The target is a DinB-like domain-containing protein from Flammeovirga.

Target sequence: MKKKDLPFMPEYFDRYIDLCEDKDIVDVLSETLVNINEDSVEKMRALGTKVYETGKWTISDIIQHIIDTERILSYRALRFAREDKSEINGFEENDYAVTAQGYQRDFDELVAEFQAVRMGTIALFKSFTDEMKQQEGVASGLKTNVLALGFTIAGHQLHHANVIRERYFPILEK

Starting binder: RELTPEQREIAEAYERARELRRQLREEDPDNPAAYTAGTAPDPDDNPDAFFSDAGVAYLRRRARR

Co-folded model of the target and the binder:
């Protein structure tokens, strides 16, 4: 199922979903995993803890946040695909980053964890029937659907990849 | 685990930002800095989406104004 097959666009999350290509969700999840290229990883490693503004997240904290968000959104997708009617609370992403202390984690371990989590997400979405991907639910008081959660996972990664390229990579040119 | 001096400086900055967001929410929950001050997941100061209950509620109040 593609972006054009969304039952509806969740409020506010068009900023992430619009970054995705209009391709099958499993292909989008697989391609965004593969699109981490060797040059980008080398630049991120070279940055270390450098930031474009004091108090902003380090690269490792951004990757940790992507991983945490993917796990949470995949959990929501699973529950709604199983027709669980319970509403799910949001999560304080900024407070999660404080507790996670991603800046003290090994960068290569974080990259490997991202890849492992994405492989699990791909397997999960492969297991869903079209009817399951159409299932709806409520998270953070917002209506959403399983298919939109999949595209949000990929689009959220693409958003942060754009931020890193636009704000962080220029630090290496100085 | 013991943080290095550099890591401790980062940790202290993150803690200051968390406390500032808490204080700003108590003072004025319609202040966008209450949700973005310091190390927001979106590094821009003009957030258009949040995963938190409080952040989504803020966006809905902003949209009604």
């Amino acid at each position: 199922m593609k972006k054009k097959d969304l039952p509806f666009m969740p409020e506010y999350f068009d900023r992430y979903i619009d970054l995705c290509e209009d391709k099958d969700i499993v292909d989008v999840l697989s391609e965004t995993l593969v699109n981490i290229n060797e040059d980008s990883v080398e630049k991120m490693r070279a940055l270390g803890t450098k930031v474009y503004e004091t108090g902003k997240w380090t690269i490792s904290d951004i990757i940790q946040h992507i991983i945490d968000t993917e796990r949470i959104l995949s959990y929501r997708a699973l529950r709604f695909a199983r027709e669980d009617k319970s509403e799910i609370n949001g999560f304080e992403e900024n407070d999660y980053a404080v507790t996670a202390q991603g800046y003290q984690r090994d960068f290569d371990e974080l990259v490997a964890e991202f890849q492992a989590v994405r492989m699990g997400t791909i397997a999960l979405f492969k297991s869903f029937t079209d009817e399951m991907k159409q299932q709806e639910g409520v998270a953070s008081g917002l209506k959403t659907n399983v298919l939109a959660l999949g595209f949000t996972i990929a689009g959220h990664q693409l958003h942060h990849a754009n931020v890193i390229r636009e704000r962080y990579f220029p630090i290496l040119e100085k | 685990r013991e943080l290095t001096p550099e890591q401790r400086e980062i940790a202290e900055a993150y803690e200051r930002a968390r406390e500032l967001r808490r204080q700003l929410r108590e003072e004025d929950p319609d202040n966008p800095a209450a949700y973005t001050a310091g190390t927001a997941p979106d590094p821009d100061d003009n957030p258009d989406a949040f995963f938190s209950d409080a952040g989504v509620a803020y966006l809905r109040r902003r949209a009604r104004r």

All structures and binding effects here are computed predictions, not measurements.

Can I order a candidate with binder edits Ala40 to Arg, Asp42 to His, Phe51 to Asp and Ser52 to His without losing binding?

Result: No, predicted binding drops sharply, so the starting binder remains the working design. Phe51 fills a pocket lined by the target's Phe13, Thr69, Leu73 and Phe91. Asp51 instead hydrogen-bonds to target histidines near the like-charged Glu93, and the pose shifts. His42 also loses a salt bridge to target Arg15, so the blame may be shared.

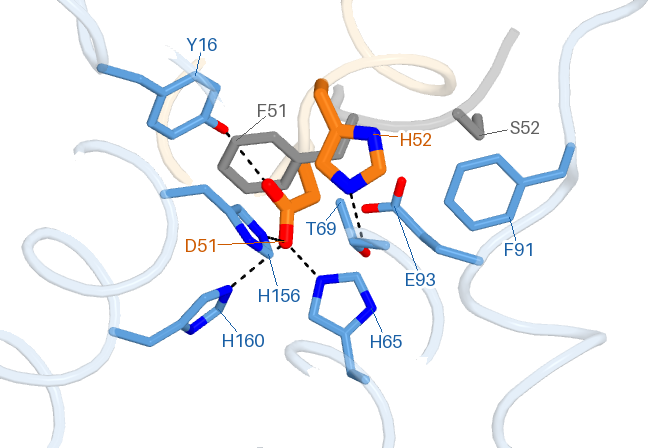
Phe51 to Asp and Ser52 to His near target Phe91, Glu93 and His156, with the old binder overlaid on the new pose (old side chains gray, new orange, target blue). Dashes in these pictures mark polar contacts in a single prediction; the text follows the consensus of the predictions, so the two can differ.

Are Ala11 to Arg and Thr39 to Gly likely to strengthen binding?

Result: Yes, binding is predicted to improve, and both edits enter the working design. Helical Arg11 only grazes the target, while Gly39 gives up threonine's hydrogen bonds to target Trp57. Nearby, binder Ala37 gains contact with target Glu93, so glycine may let this loop settle differently.

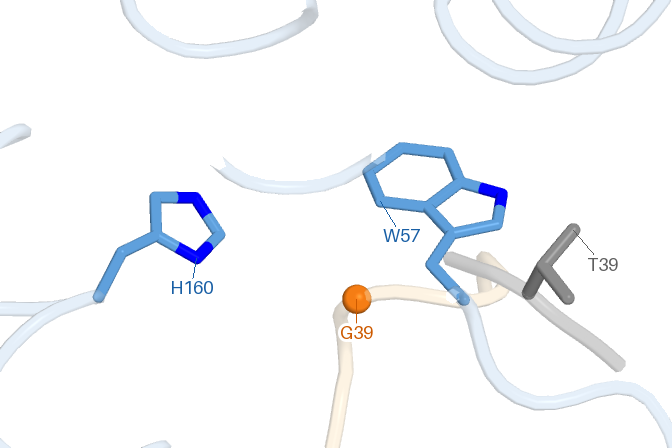
Thr39 to Gly near target Trp57 and His160, old binder overlaid on the new pose.

Would Tyr14 to Leu and Ala37 to Glu be a step backward?

Result: No, the prediction stands about still, and neither is kept. In the first helix, Leu14 loses tyrosine's contacts with target Trp57, Thr58 and Asp61. Glu37 adds hydrogen bonds to target His65, His159 and His160, so loss and gain may cancel.

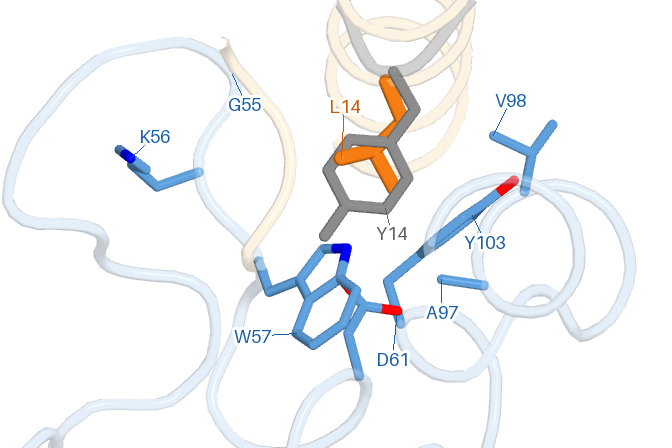
Tyr14 to Leu beside target Trp57, Asp61 and Tyr103.

Can I order Asn46 to Met and Phe50 to Leu without losing binding?

Result: No, predicted binding falls, and both are dropped. Met46, in the loop, rests against target Arg15. Leu50, in the second helix, keeps the target's aromatic Tyr12, Phe13 and Tyr16 but no longer reaches Leu142, possibly leaving that hydrophobic patch less well covered.

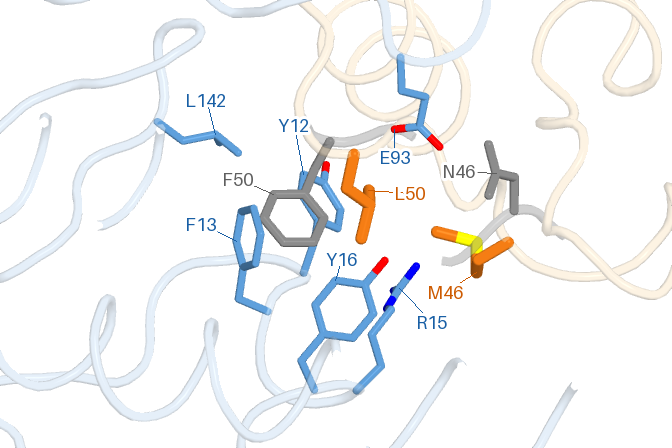
Phe50 to Leu and Asn46 to Met near target Arg15, Tyr16 and Leu142.

Are Phe50 to Ile and Asp53 to Asn likely to strengthen binding?

Result: Yes, the prediction improves, and both join the working design. Ile50 retains the target's aromatics and Leu142, and its backbone hydrogen-bonds to target Ser140, suggesting that shape matters more here than an aromatic ring. Asn53, in the third helix, trades a hydrogen bond with target Ser140 for one with Asn89.

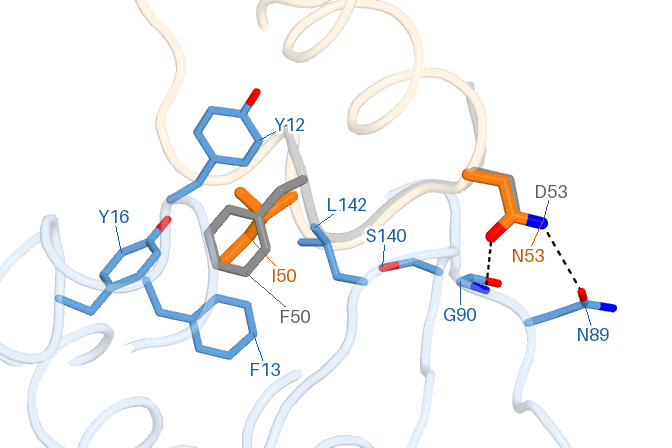
Phe50 to Ile and Asp53 to Asn near target Asn89, Ser140 and Leu142.

Would Glu15 to Gln and Ser52 to Ala set the binder back?

Result: No, predicted binding holds, and the working design stays. Position 15 only brushes target Val98 either way. Ala52 lies against target Glu92 as serine does, so the hydroxyl seems dispensable.

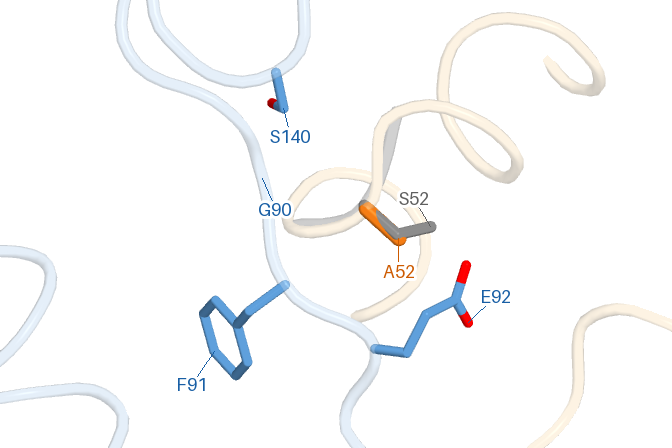
Ser52 to Ala beside target Phe91 and Glu92.

Can I safely order Ala13 to Thr and Gly39 to Tyr?

Result: No, binding is expected to fall steeply, and neither is kept. Both new side chains make only glancing contact, while the binder's Arg21 and Thr36 lose hydrogen bonds to target Asn94. A bulky ring may unsettle a loop that does well with glycine.

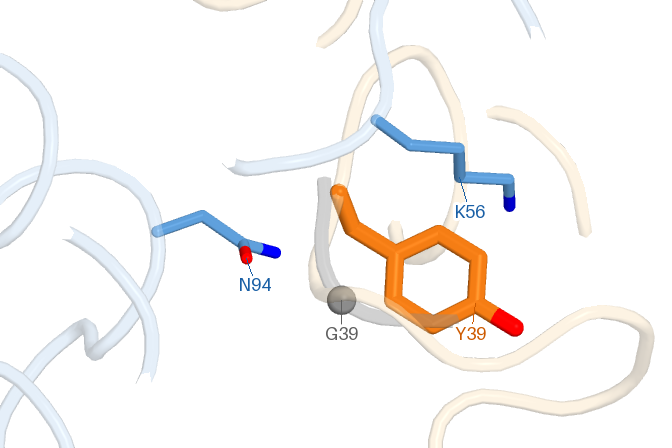
Gly39 to Tyr near target Lys56 and Asn94, old binder overlaid on the new pose.

Are Ala49 to Tyr and Phe51 to Tyr likely to strengthen binding?

Result: No, they probably weaken it greatly, and both are dropped. Tyr49 finds no lasting partner, and Tyr51 keeps phenylalanine's contacts. Burying a hydroxyl in that pocket may be costly, but the local contacts do not explain the drop.

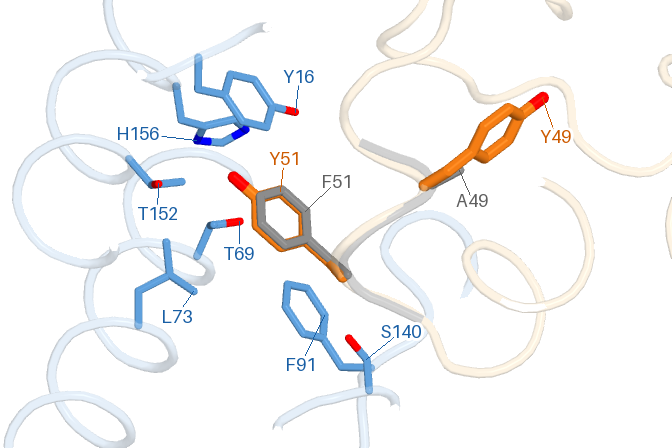
Phe51 to Tyr and Ala49 to Tyr, with target Thr69, Leu73 and Phe91.

Would Asn53 to Asp and Val56 to Ala be a step backward?

Result: No, the prediction hardly moves, and neither is adopted. Asp53 keeps the hydrogen bond to target Gly90, and the smaller Ala56 still reaches target Ser140 and Leu142. This hints that Ile50 mattered more than Asn53 in the earlier gain.

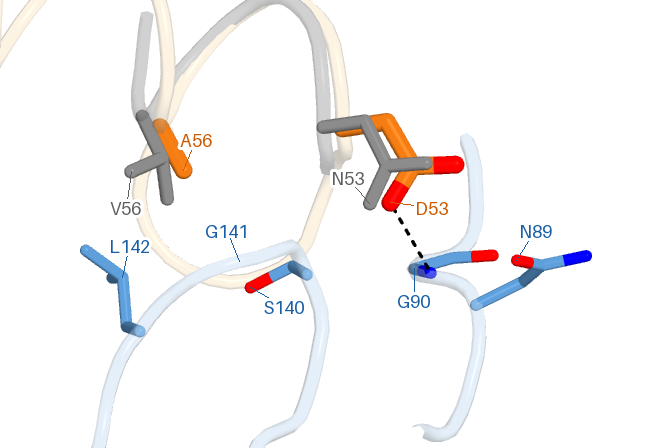
Asn53 to Asp and Val56 to Ala near target Gly90, Ser140 and Leu142.

Can I order Ala13 to Met and Arg60 to Lys without losing binding?

Result: Yes, binding should hold steady, though the working design is unchanged. Met13 gains contact with target Thr54 and Gly55. In the third helix, Lys60 keeps a hydrogen bond to target Gly141 but loses Tyr12 and the salt bridge to Glu11, which therefore looks nonessential.

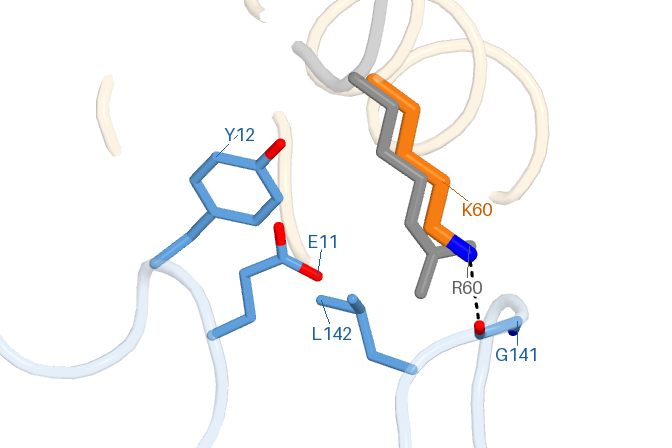
Arg60 to Lys near target Glu11, Tyr12 and Gly141.

Are Tyr14 to Phe and Gly38 to Tyr likely to strengthen binding?

Result: No, predicted binding is far weaker, and neither is kept. Phe14 cannot make tyrosine's hydrogen bonds to target Thr58 and Asp61, although Leu14 lost those too without a net penalty. Tyr38 adds contacts around target Trp57 and His160, but may strain the loop, as binder Asp45 loses its salt bridge to target Arg15.

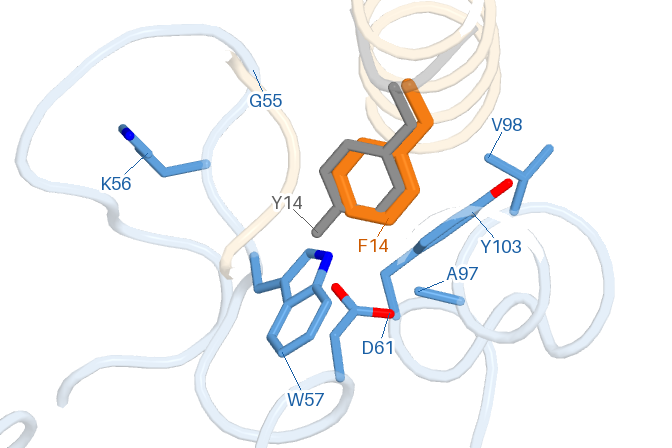
Tyr14 to Phe beside target Trp57, Asp61 and Tyr103.

Would Arg11 to Ala, Pro41 to Val, Phe51 to Asn and Arg60 to Phe be a step backward?

Result: Yes, a large one in the prediction, and all are dropped. Ala11 sits against target Tyr103, but Val41 leaves target Val163 and Arg167, and Phe60 trades polar contacts for target Leu142. Small, polar Asn51 retains only Phe91 of the target's pocket, a plausible but unisolated cause.

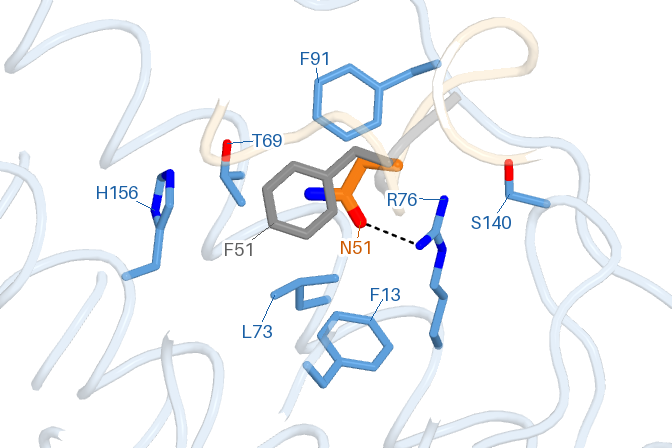
Phe51 to Asn among target Thr69, Leu73, Phe91 and His156.

Can I order Phe51 to Glu and Ser52 to Ala without losing binding?

Result: No, modelled binding drops sharply, and the working design stays. Glu51 forms a salt bridge with target Arg76 but abandons the hydrophobic contacts with Leu73 and Phe91, and the pose shifts. Since Ala52 was tolerated earlier, losing phenylalanine is the likely cause.

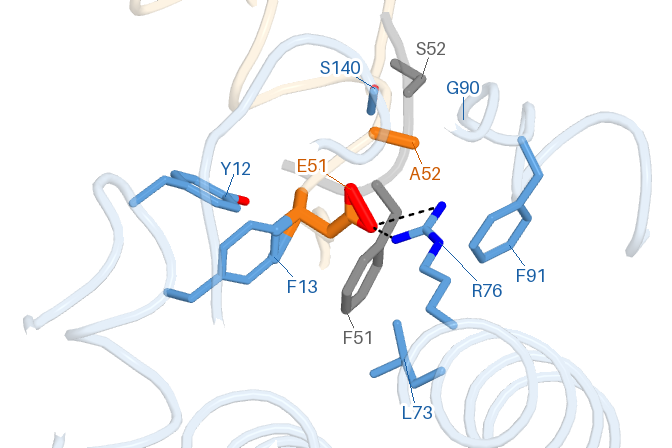
Phe51 to Glu and Ser52 to Ala near target Leu73, Arg76 and Phe91.

Are Gln7 to Glu, Ala17 to Asn, Thr36 to Ser and Arg60 to His likely to strengthen binding?

Result: Yes, predicted binding improves, and all enter the working design. Glu7 and Ser36 preserve existing contacts, and Asn17 skims target Gly55. His60 gives up target Glu11 and Gly141 but lies against Tyr12 and hydrogen-bonds to it. Binder Arg1 also gains a hydrogen bond to target Gln104. No single edit can be credited.

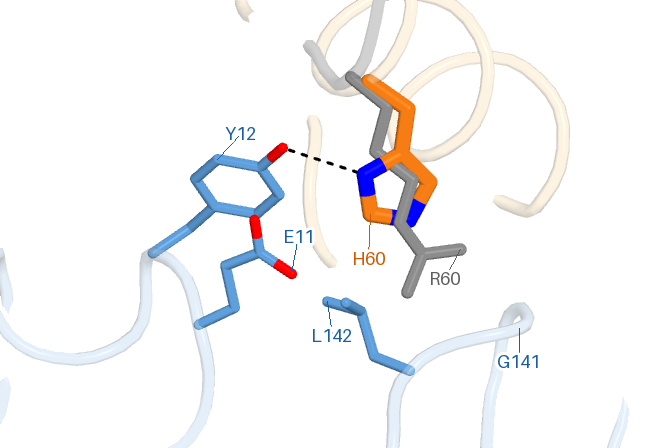
Arg60 to His near target Glu11, Tyr12 and Gly141.

Would Arg1 to Ser and Gly38 to Leu set the binder back?

Result: Yes, predicted binding worsens, and neither is kept. Ser1 loses the hydrogen bond to target Gln104. Leu38 keeps glycine's backbone bonds to target Trp57 and Asn94 and adds contacts, yet, as with tyrosine, added bulk may suit this loop poorly.

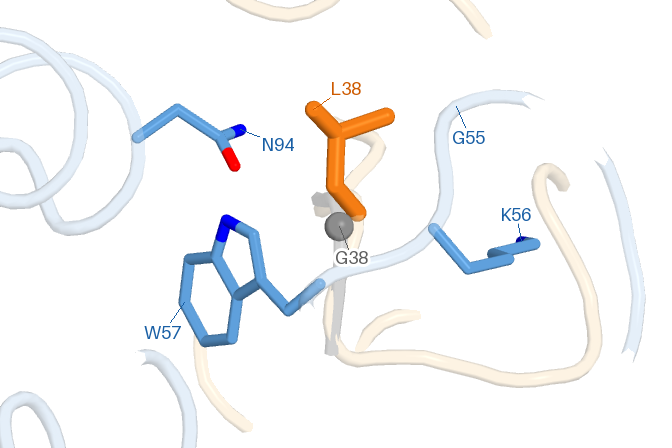
Gly38 to Leu beside target Lys56, Trp57 and Asn94.

Can I safely order Pro41 to Ile and Ile50 to Glu?

Result: No, expected binding falls steeply, and both are dropped. Ile41 loses proline's hold on target Val163 and Arg167. Glu50 hydrogen-bonds to target Tyr16 but loses Leu142 and Ser140, and its charge probably fits badly among aromatic rings.

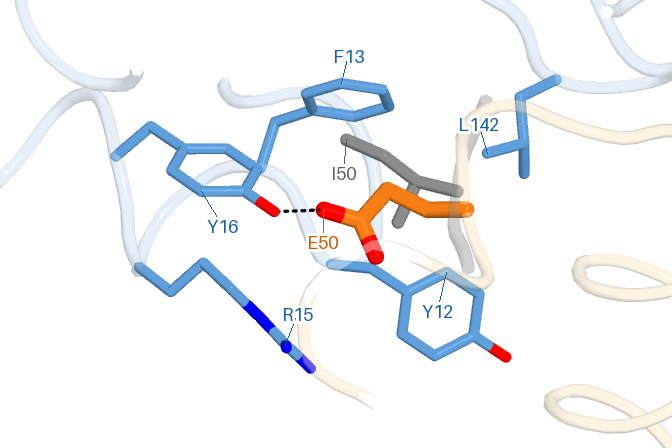
Ile50 to Glu among target Tyr12, Phe13, Tyr16 and Leu142.

The best design, predicted to bind far better than the start, carries Gln7 to Glu, Ala11 to Arg, Ala17 to Asn, Thr36 to Ser, Thr39 to Gly, Phe50 to Ile, Asp53 to Asn and Arg60 to His.

Final binder: RELTPEEREIREAYERNRELRRQLREEDPDNPAAYSAGGAPDPDDNPDAIFSNAGVAYLHRRARR

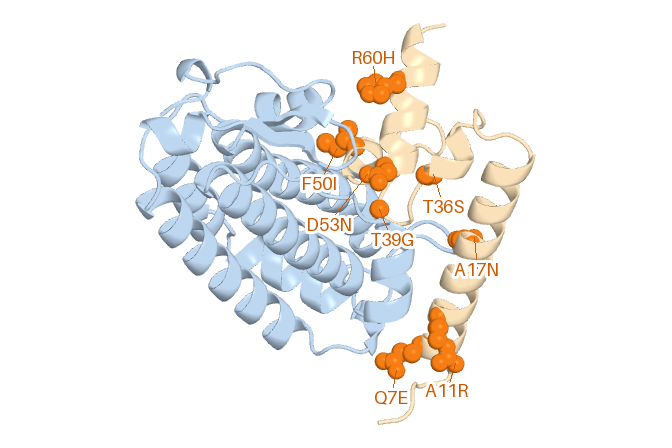
The final complex, target pale blue and binder pale orange, with changed side chains as orange spheres.

The predictions favor a hydrophobic anchor in the binder's second helix: Phe51 in the pocket around target Leu73 and Phe91, and Ile50 spanning the target's Tyr12, Phe13, Tyr16 and Leu142. They also favor a loop with glycines at 38 and 39, near target Trp57, and Pro41 against target Val163 and Arg167.

Polar contacts surround this anchor. Binder Asp48 hydrogen-bonds to the target's histidines, Tyr14 to its Asp61 and His60 to its Tyr12, while binder Arg18 and Arg25 pair with target Asp95 and Glu92. Binder positions 15, 52, 53 and 56 appear to tolerate modest changes.

Although edits were always tested in combination, the predictions argue against polar or charged side chains at 51, leucine or a charge at 50, bulk at 38 or 39, and replacing Pro41.